Student: What surface does this minibinder cover? The target is a bacterial DUF1834 domain-containing protein.

Target sequence: MIETIQDDIIAQLAKISGIKSVGTWQGDIDDLLKSPQLLPALAIIYQGADFEKRAVIGINKADLQMSFLIVLVSRNFRSREAGASSAYTIIEASRNYLIGHKIAAYGYLWPVKEELLSAEGGFLVYGLSYRISTDIIATEPLPAG

Starting binder: NEDAPLSHREEKQILRAPFAMAREMQKAIRRLRRERRAAGAKTSLPSADAVMRAARPLVKPFIARIRQIRRENQ

Modelled complex:
């Protein structure tokens, strides 16, 4: 489930024109660093999940909320090249690919917050927080036979 | 100059830092979740605001490291 959702988010973000790398912190970073032109980059961080059991007659169900932090690291060209706003283009494209995106049978991905984390040192770093709400149906043991 | 385009070599050295930064952000989020559970919070996931507040100070060491790499490669 978690890995499937992460891979789906990565696949969606990889469609963004101009993005050079998309991945999780769990990948082999040395293999990733062998790729040319690694910026702009998107890192996907699974924050965790909260569960709420629903009492439905004949069905053991749990509501599940999973949260993800996506970190954009991009070159900040604003001080050198007027109109070079590739980071904002990437952020806007991420909305187009992720907002309301249905991940298989798990649910819809929805934005919670976008926030600038840093715009210094020649880099722009943005945080993009997303949530998915889904159901988990508990599987009961089959009767003997 | 920190505003100059990065060379391909500088990009390779620098990109390692963003993933280390993301790892530190994940550790900080896990700590927030533990603190929320310990305080008896109904849900373990911190608010988006709390996550961003915890993440923001973790960016500064990464930027400082990149600037050091650029100075060393000039």
């Amino acid at each position: 489930m978690i890995e499937t959702i992460q891979d789906d988010i990565i696949a969606q973000l990889a469609k963004i024109s101009g993005i050079k790398s998309v991945g999780t912190w769990q990948g082999d970073i040395d293999d990733l660093l062998k790729s040319p032109q690694l910026l702009p980059a998107l890192a996907i961080i699974y924050q965790g999940a909260d569960f709420e059991k629903r009492a439905v007659i004949g069905i053991n169900k749990a509501d599940l909320q999973m949260s993800f932090l996506i970190v954009l690291v991009s070159r900040n060209f604003r001080s050198r090249e007027a109109g070079a706003s590739s980071a904002y283009t990437i952020i806007e494209a991420s909305r187009n690919y992720l907002i309301g995106h249905k991940i298989a049978a798990y649910g819809y991905l929805w934005p919670v917050k976008e926030e600038l984390l840093s715009a210094e040192g020649g880099f722009l770093v943005y945080g993009l927080s997303y949530r998915i709400s889904t159901d988990i149906i508990a599987t009961e043991p089959l009767p003997a036979g | 100059n920190e505003d100059a385009p990065l060379s391909h070599r500088e990009e390779k050295q620098i990109l390692r830092a963003p993933f280390a930064m993301a790892r530190e952000m994940q550790k900080a989020i896990r700590r927030l979740r533990r603190e929320r559970r310990a305080a008896g919070a109904k849900t373990s996931l911190p608010s988006a605001d709390a996550v961003m507040r915890a993440a923001r100070p973790l960016v500064k060491p990464f930027i400082a490291r990149i600037r050091q790499i650029r100075r060393e490669n000039q």

Tutor: Its two helices lie across a largely hydrophobic sheet and the neighbouring loops, with charged residues around the rim. All structures and binding effects here are computed, not measured.

Student: The first trial is R33L/A48P. Binder R33 hydrogen-bonds to the backbone of target Q47 and A49, while binder A48 rests against target V112 and K113.

Tutor: It comes out behind the start in the prediction. Proline keeps alanine's contacts, but leucine only grazes target Q47. The lost hydrogen bonds are a plausible cause, though neither swap is tested alone.

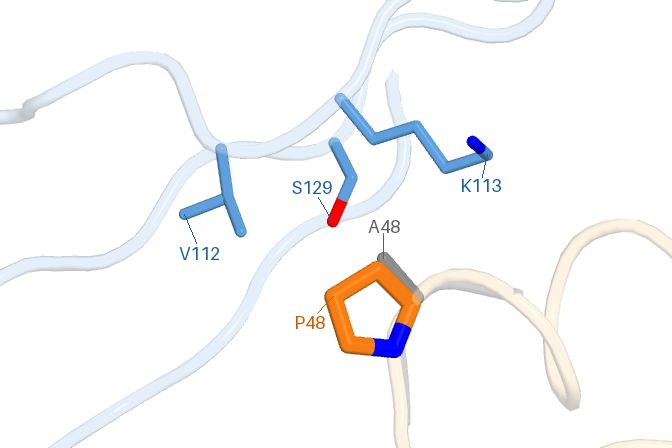
A48P near target V112, K113 and S129, with the old side chain gray, the new one orange and target residues blue. Dashes in these pictures mark polar contacts in a single prediction; a bond that most other predictions lack is treated as absent in the text.

Student: What about M25I/I66V? The old residues contact target I45 and F123, respectively.

Tutor: The modelled interface improves, making this the incumbent, our best so far. Both contacts persist, and binder R67 gains a salt bridge to target E120. Compact, branched side chains may fit better, but the credit belongs to the pair.

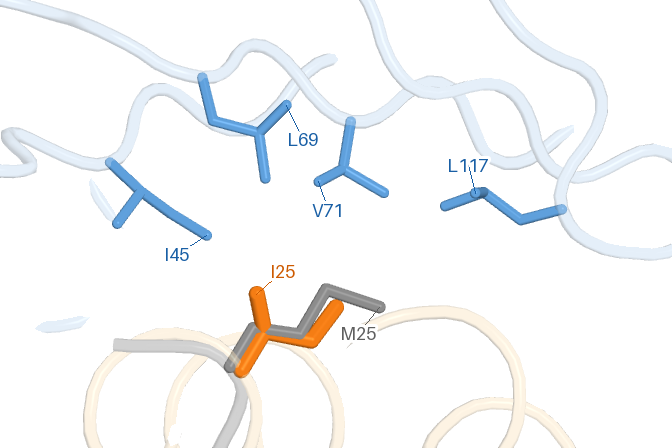
M25I near target I45, L69 and V71.

Student: In Q26S/R67Y, binder Q26 touches target I45 and hydrogen-bonds to target Q26. Binder R67 has that salt bridge.

Tutor: This is expected to be a much weaker binder. Serine hardly reaches the target, and tyrosine trades the bridge for contact with target G121, including a backbone hydrogen bond. Lost reach, lost charge or both could be responsible.

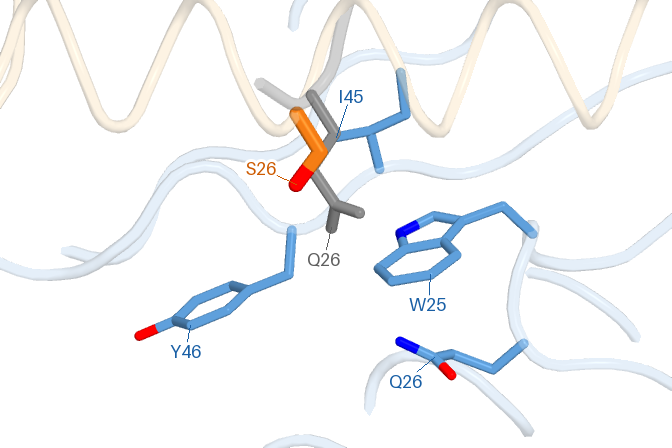
Q26S near target W25, Q26 and I45.

Student: And L6V/M52Q? Binder L6 lies against target R75 and F123; binder M52 spans target L69, K113, E115, L117 and G127.

Tutor: It is far inferior by the score, with no reliable placement of the binder. Glutamine may be too polar for methionine's site, or valine too short.

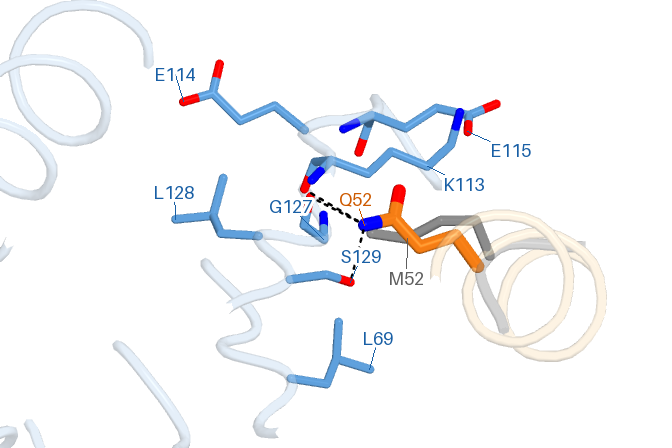
M52Q near target L69, K113, E115 and G127.

Student: I29Q/I63Y changes the binder residues touching target Q47 and target E120 and F123, respectively.

Tutor: The modelled interface deteriorates sharply, and the arrangement is too uncertain to read contacts from. Added polarity or tyrosine's bulk might disrupt the packing.

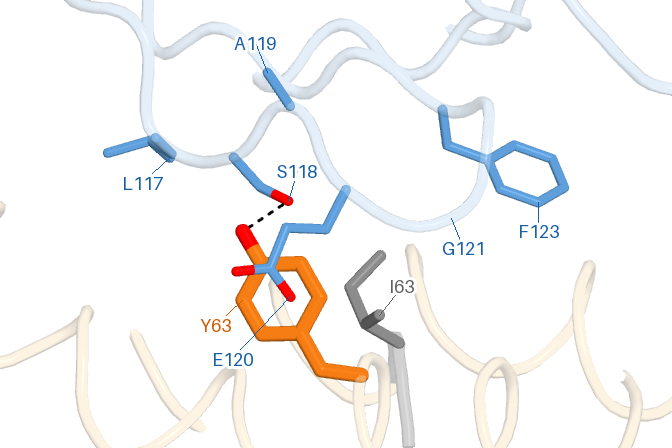
I63Y near target E120, G121 and F123.

Student: How does V59N/R70Y fare? Binder V59 meets target S118 and V125, and binder R70 sits near the similarly charged target R75.

Tutor: It comes out far behind in the prediction, without a trustworthy docked structure. Any relief of repulsion may be outweighed by putting a polar amide on a hydrophobic patch.

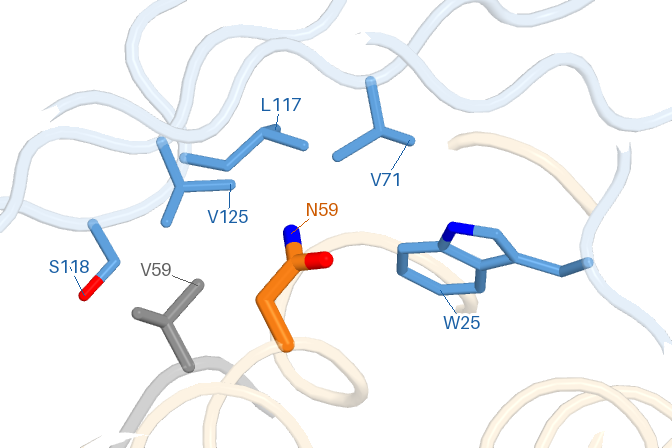
V59N near target L117, S118 and V125.

Student: L6K alone replaces the leucine against target R75 and F123.

Tutor: A much weaker binder is expected. Lysine finds no lasting partner, and binder residues 2 to 4 lose contacts too. A positive charge beside target R75 probably dislodges this tail.

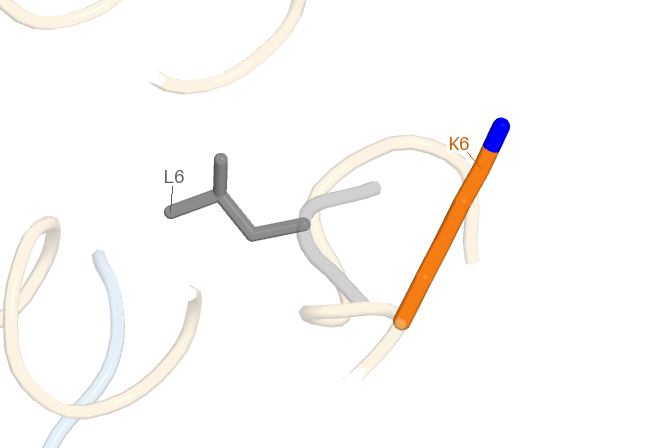
L6K, with the old binder laid onto the new pose and no target residue near enough to draw.

Student: In P46W/F62M, binder P46 has no consistent target contact, while binder F62 touches target V73 and F123.

Tutor: By the score it is far inferior, and the binder's position is unresolved. Proline may shape the connecting loop, or the aromatic ring may be needed on the sheet.

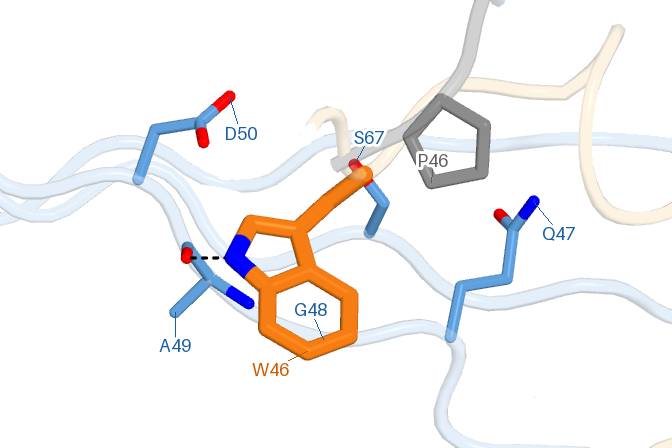
P46W near target Q47, G48 and D50.

Student: Next is E24D/R56K. Binder E24 has no regular partner; binder R56 forms a salt bridge with target E115 and touches L117.

Tutor: This comes out ahead in the prediction and becomes the incumbent. Lysine keeps both partners, and aspartate stays clear. Elsewhere, binder P5, A22 and A55 pick up target F77, I45 and L117. That suggests subtle resettling, without showing which swap helps.

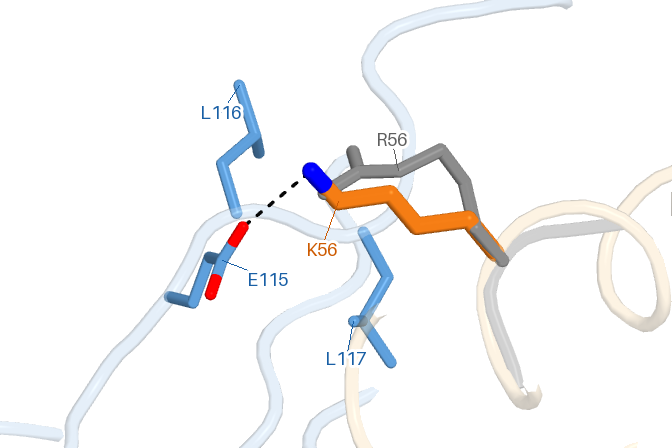
R56K near target E115 and L117.

Student: What of L6F/F62E? Both old residues touch target F123, with L6 also on target R75 and F62 on target V73.

Tutor: The modelled interface deteriorates greatly. Phenylalanine retains leucine's partners, while glutamate makes no stable contact. Charge on a hydrophobic patch is the likelier culprit, though L6F is not cleared.

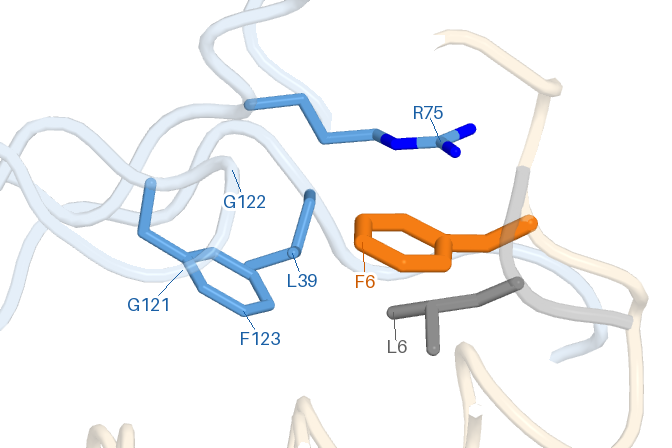
L6F near target R75 and F123.

Student: L45N changes a binder loop residue lying along target Q47 to D50 and S67, with a backbone hydrogen bond to D50.

Tutor: It is inferior by the score. Asparagine keeps that bond and adds one to target G48, but covers less surface. Binder R33 and S44 also lose hydrogen bonds, so leucine's packing probably steadies this whole edge.

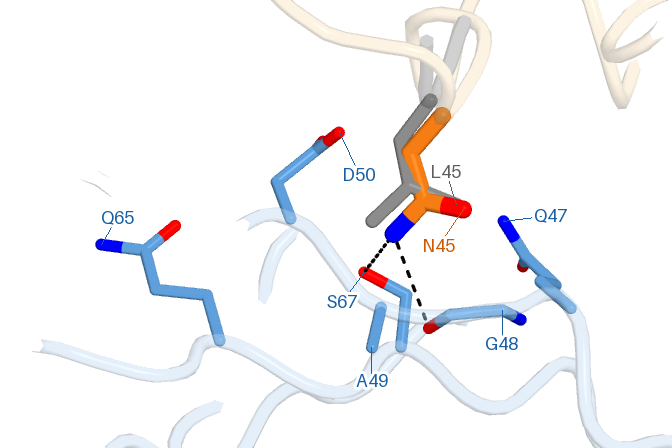
L45N near target Q47, G48, D50 and S67.

Student: V66L enlarges the binder side chain on target F123.

Tutor: The prediction puts it far behind. Leucine still touches target F123, but binder F62 no longer does. Valine and isoleucine both branch next to the backbone, so leucine's different shape may disturb its neighbours.

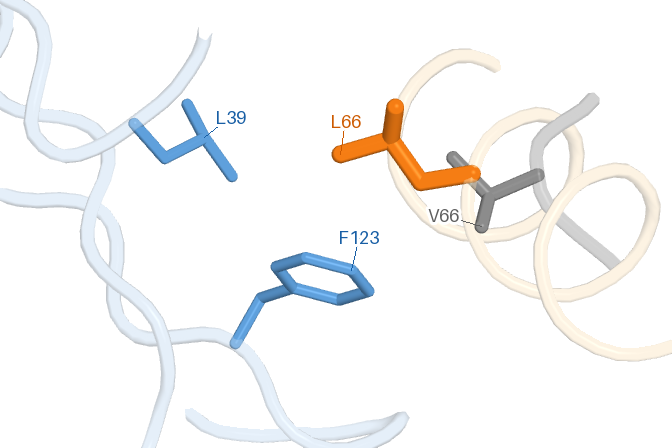
V66L near target L39 and F123.

Student: And E2L? Binder E2 touches target G121, and its backbone hydrogen-bonds to target R75.

Tutor: It is expected to be a weaker binder. Leucine merely brushes target G121 and G122, and the hydrogen bond disappears. Glutamate's charge may help hold the tail near that arginine.

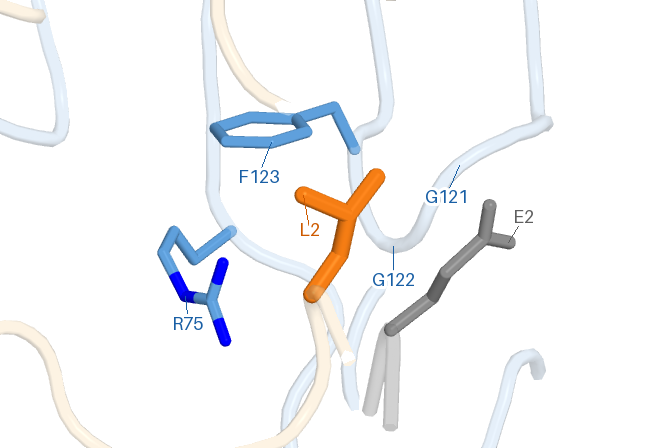
E2L near target R75, G121 and G122.

Student: P18F replaces a proline in the binder's first helix that only skims target L39 and V73.

Tutor: It is superior by the score and becomes the incumbent. The ring settles against target A41, L42, A43, V71, L72 and V73. It probably fills hydrophobic space that proline left empty, and removing proline may also steady the helix.

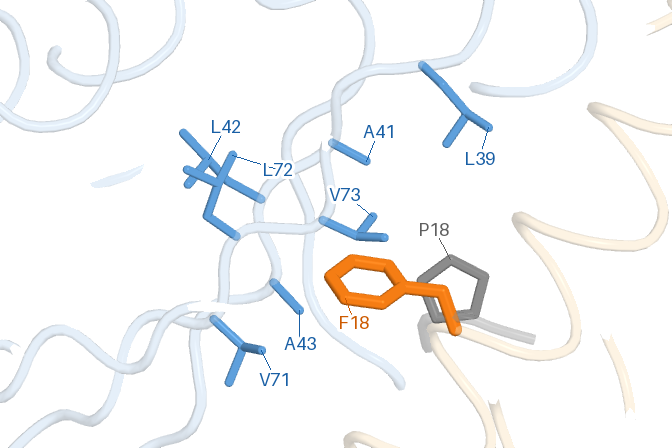
P18F near target A41, A43, V71 and V73.

Student: For D49F, binder D49 forms a salt bridge with target K113 but lies near the negative target E115.

Tutor: The prediction is about level, so the incumbent stays. Phenylalanine scarcely contacts target K113. Losing an attraction and a repulsion together may cancel out.

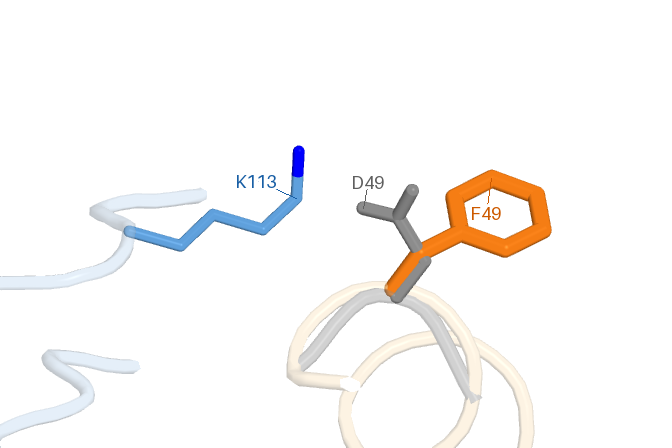
D49F near target K113.

Student: In H8E/L15V, binder H8 touches target P36 and L38, hydrogen-bonding to P36's backbone. Binder L15 meets target S21 and L38.

Tutor: The modelled interface is essentially as good, and the incumbent stands. Glutamate loses the hydrogen bond, while valine contacts target L33, L38 and L39. This edge may be forgiving, or the swaps may offset each other.

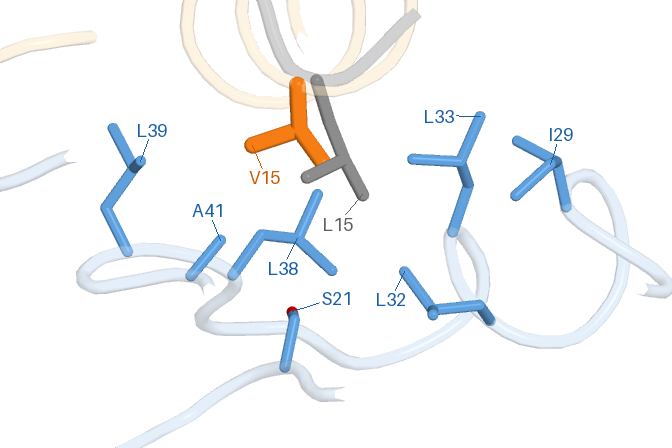
L15V near target L33, L38 and L39.

Student: Which design is best overall?

Tutor: The one carrying M25I/I66V, E24D/R56K and P18F. It comes out far ahead of the start in the prediction, with a confidently modelled interface.

Final binder: NEDAPLSHREEKQILRAFFAMARDIQKAIRRLRRERRAAGAKTSLPSADAVMRAAKPLVKPFIARVRQIRRENQ

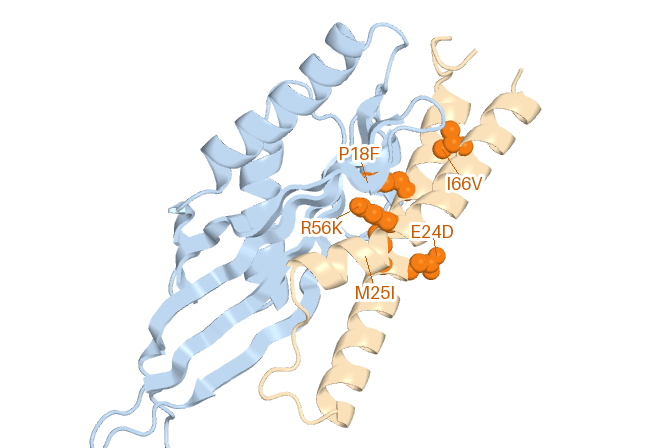
The whole final complex, with the target pale blue, the binder pale orange and side chains that differ from the start as orange spheres.

Student: So what does this target want from a binder?

Tutor: The predictions favor well-fitted hydrophobic side chains. Single swaps support phenylalanine at binder position 18 over target A41, A43, V71 and V73, leucine at 45 along target Q47 to D50, and valine over leucine at 66 against target F123. They also favor glutamate at 2 and leucine over lysine at 6, both near target R75.

Paired swaps give less certain support for keeping binder I25, I29, M52, V59, F62 and I63 hydrophobic, and for long polar side chains at the rim: binder Q26 by target W25 and Q26, R33 on the target backbone, K56 at target E115 and R67 at target E120. Binder positions 8, 15 and 49 look more tolerant.

The predictions argue against polar or charged groups on the hydrophobic patches, positive charge at binder position 6, and extra bulk where a small side chain already fits.